# Side-chain changes in a minibinder for N-acetylmuramoyl-L-alanine amidase

Target, N-acetylmuramoyl-L-alanine amidase: MREATNYIVVHCSASPASAAHVDAKEIDRWHRKRGWLKIGYHFVITRDAVLQKGRDLDAPGAHVQGHNHEAIGICLVGGTKDDWKTPEDNFTHRQLALLHVILKELRSFYPKANIVGHWELDPKKACPVFDIRKYLADRPELAPVS

Starting minibinder: MLANIVKILLEEMGIPVLVIFPDPNKKDKDGKPVYERVRLNPDTTSEEERAEVLKRLAEAEKAEDLFSIVIKVLPQ

The two are predicted to dock like this:
């Protein structure tokens, strides 16, 4: 079980907008091939704005080295051009609306948690590619409660 | 959690939602879950139907099944 929740970390799958097959089941396959027991994220938001459950909310994730015991992970499917490499902000308005509601619900449980992009805890990453700081600034109800 | 996300989408955001989940009270002849597939509309779905779907979704959420629950934000 996670003893604390200091972060809610937003990720992308680093996959193209055109890769309609990428979902929690596909990511679970990727993560198991890396040697993990199952998908490392708690939630997945697909290209069609489908919320899928990953790990149980109370379980540690496997999505951010050094922080998995204190962080909830949310993965938006997308984030690259068709080469599966070049960063591209290709998230849909529906994906971002769903993310907002997920974050609002999580905020009610974790009033002090910091909502961050993966790159803020691992600066070598571009993940989640879209401008998470502006996204949060535009949605002040998501700010942590002091 | 998931049931409340659906509630917020419908009631606060006015966004129609498709939910797909294993019915906690039904099994097929092979003992596998029977899936519910329900479209919830903020304007036309009755309070009674919403409450019943959200209750069953909350019950299904407690079962450990990584890929069984689908919540899809629909176009307006």
């Amino acid at each position: 079980m996670r003893e604390a929740t200091n972060y809610i970390v937003v990720h992308c799958s680093a996959s193209p907008a055109s890769a309609a097959h990428v979902d929690a089941k596909e990511i679970d396959r990727w993560h198991r091939k890396r040697g993990w027991l199952k998908i490392g994220y708690h939630f997945v938001i697909t290209r069609d704005a489908v919320l899928q459950k990953g790990r149980d909310l109370d379980a540690p994730g496997a999505h951010v080295q050094g922080h998995n015991h204190e962080a909830i992970g949310i993965c938006l499917v997308g984030g690259t051009k068709d080469d599966w490499k070049t960063p591209e902000d290709n998230f849909t308005h529906r994906q971002l609306a769903l993310l907002h509601v997920i974050l609002k619900e999580l905020r009610s449980f974790y009033p002090k948690a910091n909502i961050v992009g993966h790159w803020e805890l691992d600066p070598k990453k571009a993940c989640p590619v879209f401008d998470i700081r502006k996204y949060l600034a535009d949605r002040p109800e998501l700010a942590p409660v002091s | 959690m998931l049931a409340n996300i659906v509630k917020i989408l419908l009631e606060e955001m006015g966004i129609p939602v498709l939910v797909i989940f294993p019915d906690p009270n039904k099994k097929d002849k092979d003992g596998k879950p029977v899936y519910e597939r329900v479209r919830l509309n903020p304007d036309t779905t009755s309070e009674e139907e919403r409450a019943e779907v959200l209750k069953r979704l909350a019950e299904a959420e407690k079962a450990e099944d990584l890929f069984s629950i689908v919540i899809k934000v629909l176009p307006q």

All structures and binding effects described here are predicted by computation, and none is measured in the laboratory.

## K72Q

Scoring of K72Q against the target places it above the starting design in predicted binding. On the binder's third strand, K72 rests against target V50. Glutamine keeps that contact and adds a hydrogen bond to the backbone of target D48, a likely source of the gain. Binder I8 and P75 also pick up contacts with target K104 and R94, respectively. This mutant becomes the current lead.

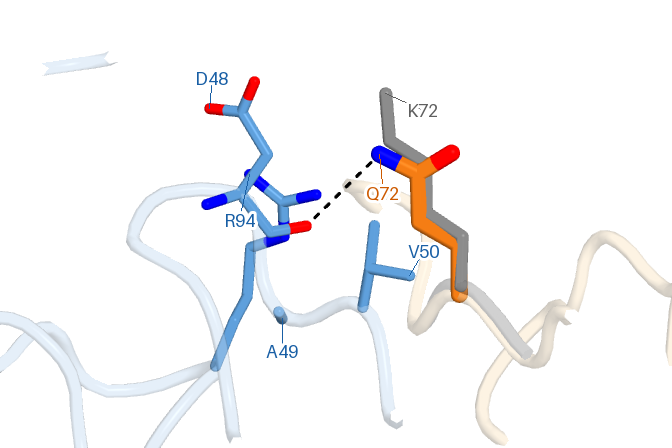
K72Q beside target D48, A49, V50 and R94, with the old side chain gray, the new one orange and target residues blue. Here and below, any dashes link polar atoms that lie close in one sampled model; the text follows the consensus of the predictions, so the two can differ.

## Q72Y

Scoring Q72Y suggests much poorer binding than the current lead's. Tyrosine still lies against target V50, but the hydrogen bond to target D48 disappears, as do the new contacts of binder I8 and P75. The ring seems a poor substitute for glutamine's flexible, amide-tipped chain, and Q72 stays.

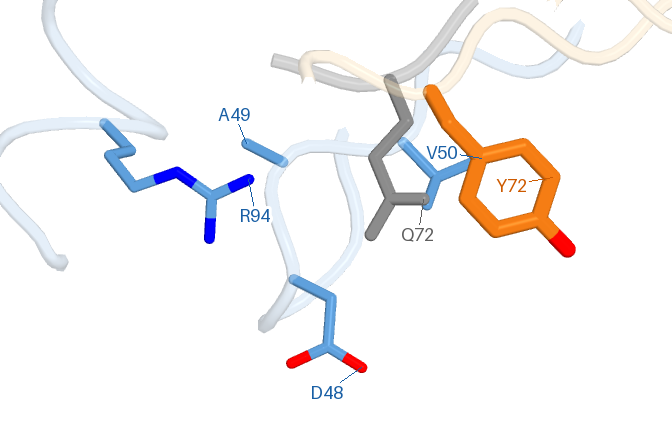
Q72Y with target D48, A49, V50 and R94.

## E12R

Consider E12R. Relative to the current lead, predicted affinity is sharply lowered. E12, on the binder's first helix, forms a salt bridge with target K104. Arginine puts a positive charge beside that lysine, probably turning attraction into repulsion. The glutamate is retained.

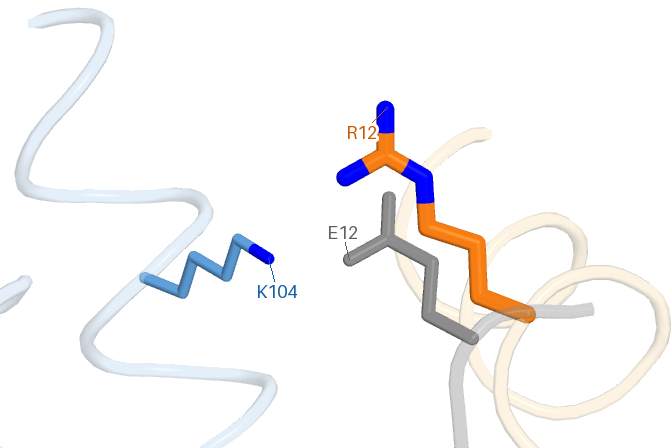
E12R with target K104.

## E12K/I15E

E12K/I15E is worth a look, because it severely impairs predicted binding. Binder K12 gives up the salt bridge to target K104, and the loop residue I15 only grazes target A97. Neither replacement finds a lasting partner. The lost bridge fits the E12R result, although the two changes cannot be weighed separately. Neither is kept.

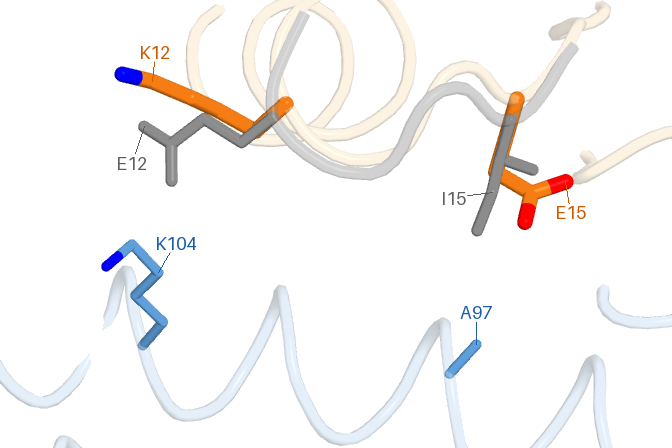
E12K/I15E with target A97 and K104.

## P75Y

Scoring of P75Y places it below the current lead in predicted binding. Near the binder's C-terminus, P75 sits against target R94, whereas tyrosine makes no stable contact. Proline also restricts the backbone, which may help position this end of the chain, and it remains.

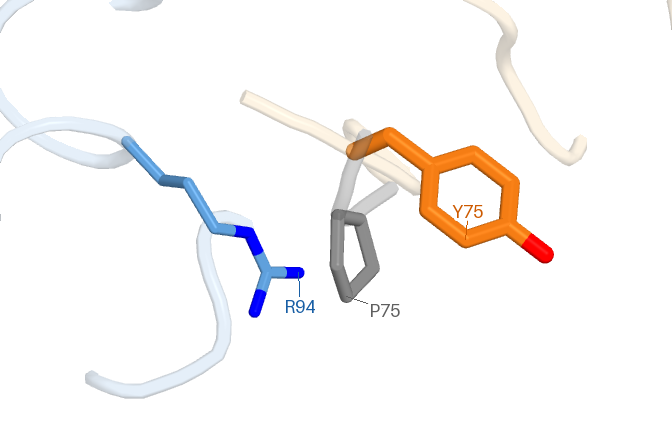
P75Y with target R94.

## Q72F

Scoring Q72F suggests weaker binding than the current lead's. Like tyrosine, phenylalanine touches target V50 without bonding to target D48. Binder V73 and P75 no longer pack against target R94, and new contacts from binder L2 apparently fail to compensate. Both aromatic results point to the value of glutamine's hydrogen bond, so Q72 is preserved.

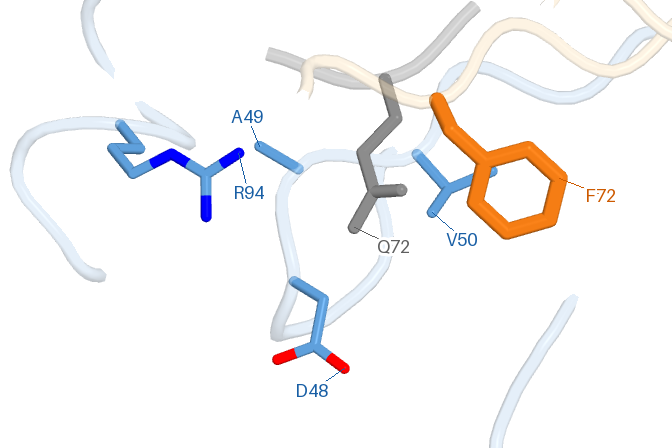
Q72F with target D48, A49, V50 and R94.

## L74M

Consider L74M. Predicted affinity falls far below that of the current lead. Both leucine and methionine merely brush target R94 from the binder's terminal loop. Neighboring P75 loses its hold on that arginine, but the contacts do not account for so large a drop. L74 stays.

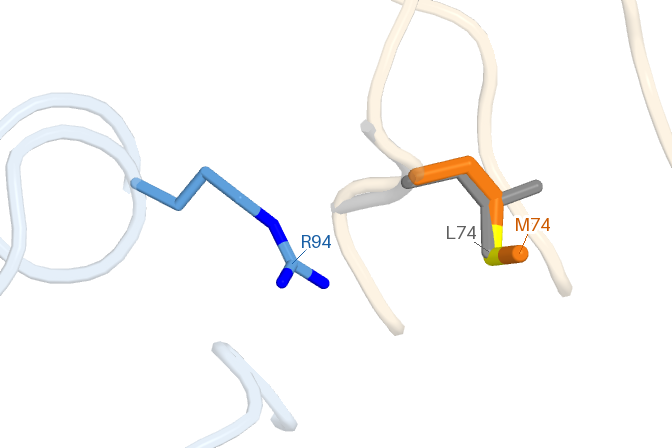
L74M with target R94.

## M13S

M13S is worth a look, because it leaves predicted binding about where it was. From the binder's first helix, M13 leans on target V101, which the short, polar serine hardly reaches. That contact seems dispensable, perhaps because binder I5, I8 and L9 also cover the valine. The current lead keeps M13.

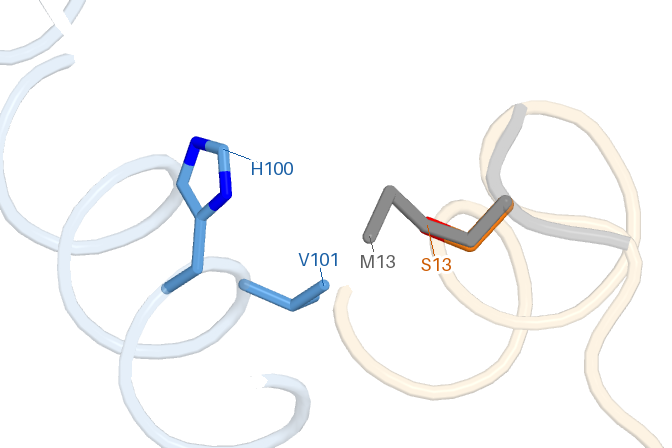
M13S with target H100 and V101.

## I5V/L9F

Scoring of I5V/L9F puts its predicted binding below the current lead's. Both changes lie on the binder's first helix. Valine, one carbon smaller, retains isoleucine's contacts with target V101, I102 and E105. Phenylalanine extends position 9 from target V101 to A97 and L98 as well. This mutant alone cannot show which change is responsible, and it is set aside.

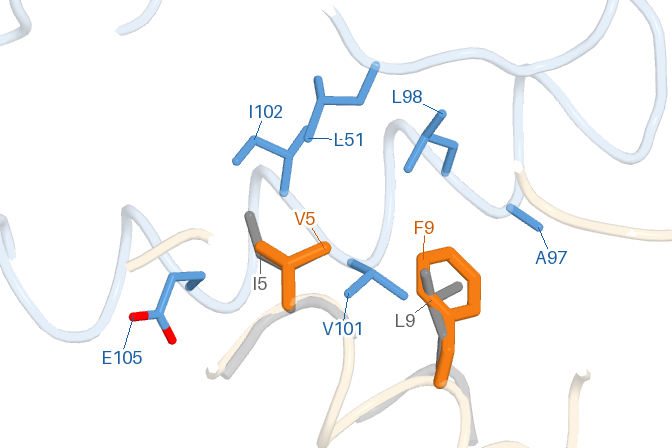
I5V/L9F with target L51, A97, L98, V101, I102 and E105.

## L9F

Scoring L9F alone also suggests poorer binding than the current lead's. The ring again reaches target A97, L98 and V101, so this change could explain the double mutant's decline. The added contacts offer no reason for a loss, though a rigid ring may fit between the helices less comfortably than leucine. L9 is retained.

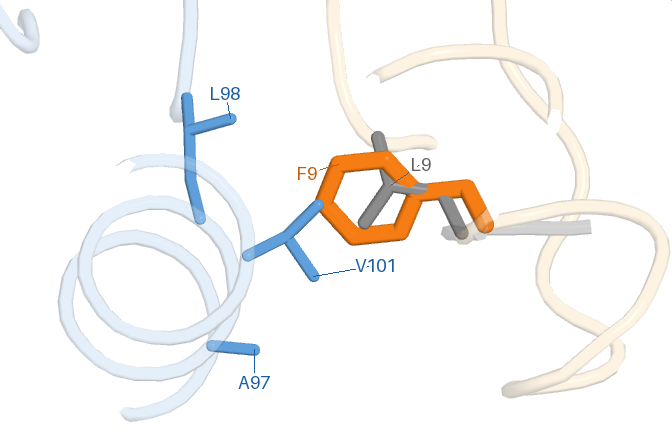
L9F with target A97, L98 and V101.

## I5E

Consider I5E. Against the current lead, predicted affinity is greatly reduced. Binder I5 nestles among target V101, I102 and E105. With glutamate there, the complex cannot be modelled reliably, so its contacts are unknown. Burying a negative charge against nonpolar side chains and beside another glutamate would plausibly be costly. I5 stays.

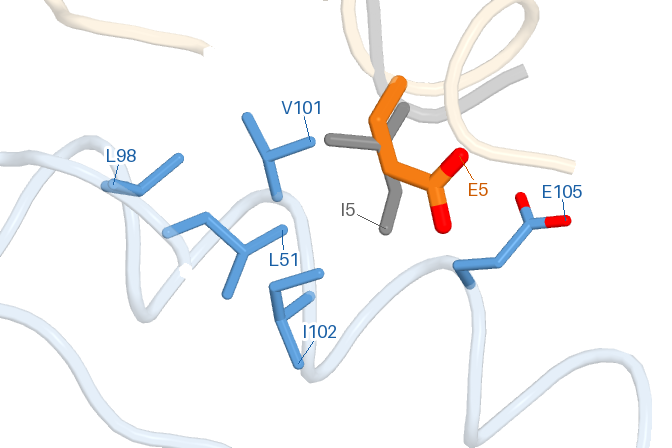
I5E with target L51, L98, V101, I102 and E105.

## L66A/P75K

L66A/P75K is worth a look, because it weakens predicted binding. In the loop before the binder's third strand, alanine gives up most of leucine's contact with target K53 and G54. At position 75, lysine still lies against target R94, but it adds a like charge and lacks proline's rigidity. Either change could be responsible, and neither is carried forward.

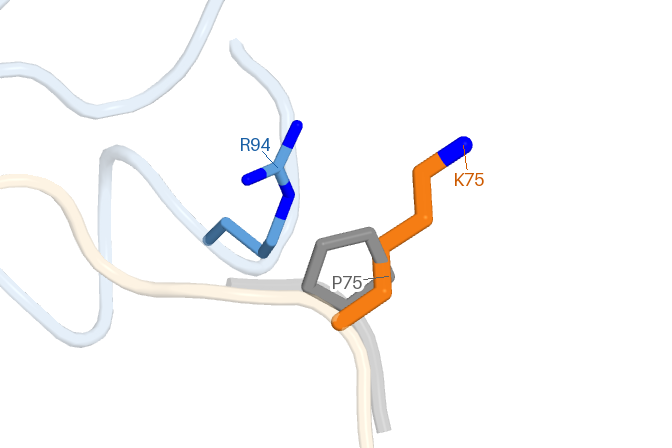
P75K with target R94.

## I8W/F67W

Scoring of I8W/F67W places it roughly level with the current lead in predicted binding. On the binder's first helix, tryptophan keeps I8's contacts with target V101 and K104 and adds E105. Binder loop position 67 moves from target A24 and K25 to Q52. The extra bulk brings no net benefit, though opposing effects could cancel, and the current lead stands.

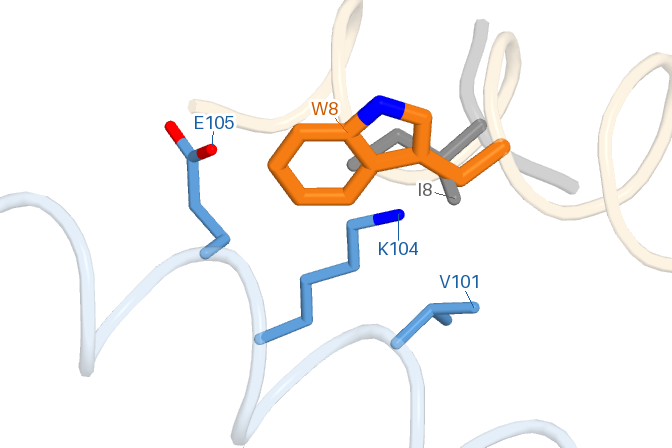
I8W with target V101, K104 and E105.

## F67D

Scoring F67D suggests better binding to the target. Aspartate abandons the ring's contacts with target A24 and K25 and only skims target K53 and G54. These light contacts do not explain the gain, but a negative charge near K53 may suit this loop better than an aromatic group. The mutant, carrying K72Q/F67D, becomes the current lead.

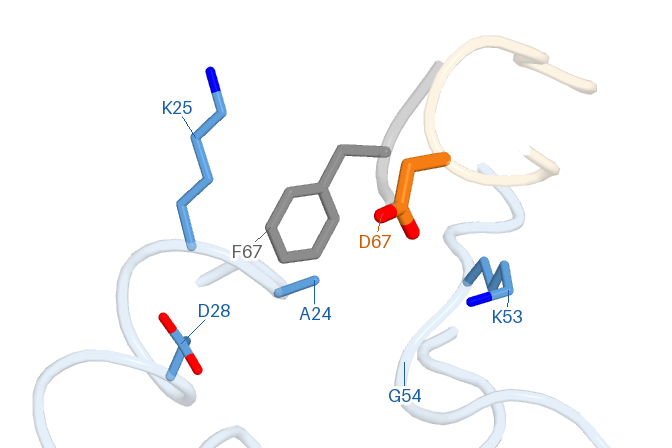
F67D with target A24, K25, D28, K53 and G54.

## I8R

Consider I8R. Relative to the current lead, predicted affinity is essentially unchanged. Arginine preserves the packing against target V101 and K104 and forms a salt bridge with target E105. Its charge also lies near K104, so attraction and repulsion may offset each other. I8 is kept.

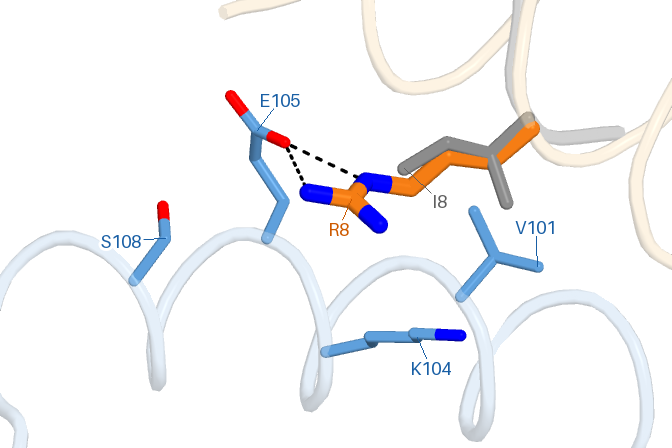
I8R with target V101, K104, E105 and S108.

## L66S/V70T

L66S/V70T is worth a look, because it improves predicted binding. Serine loosens the binder loop's contact with target K53. On the third strand, threonine, similar in shape to valine but polar, settles against target V50, which V70 scarcely touches. Closer strand packing or a more polar loop could help, but neither change is tested alone. Both are kept.

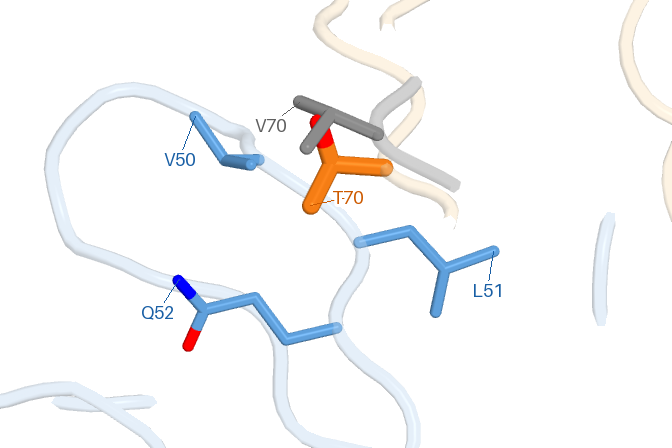
V70T with target V50, L51 and Q52.

## The final design

The best design carries L66S/F67D/V70T/K72Q and is predicted to bind far better than the starting one. Its interface is modelled with confidence, and binder D67 now forms a salt bridge with target K53.

Final sequence: MLANIVKILLEEMGIPVLVIFPDPNKKDKDGKPVYERVRLNPDTTSEEERAEVLKRLAEAEKAEDSDSITIQVLPQ

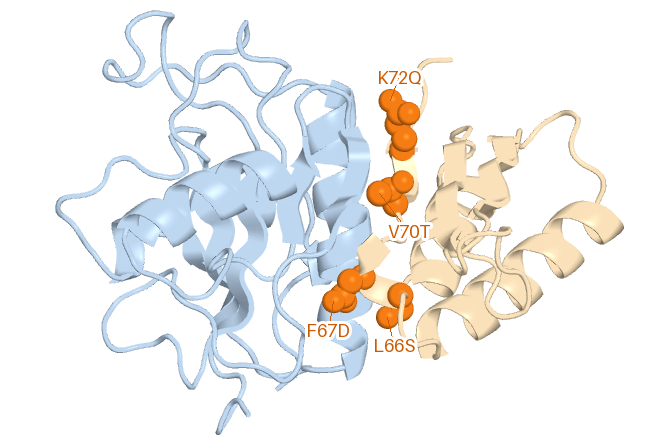
The whole final complex, with the target pale blue, the binder pale orange and side chains that differ from the start as orange spheres.

## What the target wants from a binder

The predictions favor a binder that engages both a helix and a strand of the target. Along the helix, they favor aliphatic side chains at binder positions 5 and 9, around target V101 and I102, and glutamate at 12 opposite target K104. Positions 8 and 13 appear more tolerant. Binder M1 and N4 also meet target E105, but neither is varied.

Along the strand, binder I71 and V73, also untested, make backbone hydrogen bonds to target L51 and A49. Around them, the predictions favor glutamine at 72 for the backbone of target D48, aspartate at 67 near target K53, serine at 66 together with threonine at 70, and the original L74 and P75 beside target R94.

The changes to avoid, on these predictions, are a negative charge at binder position 5, a positive charge at 12, methionine at 74, and aromatic rings at 9, 72 or 75.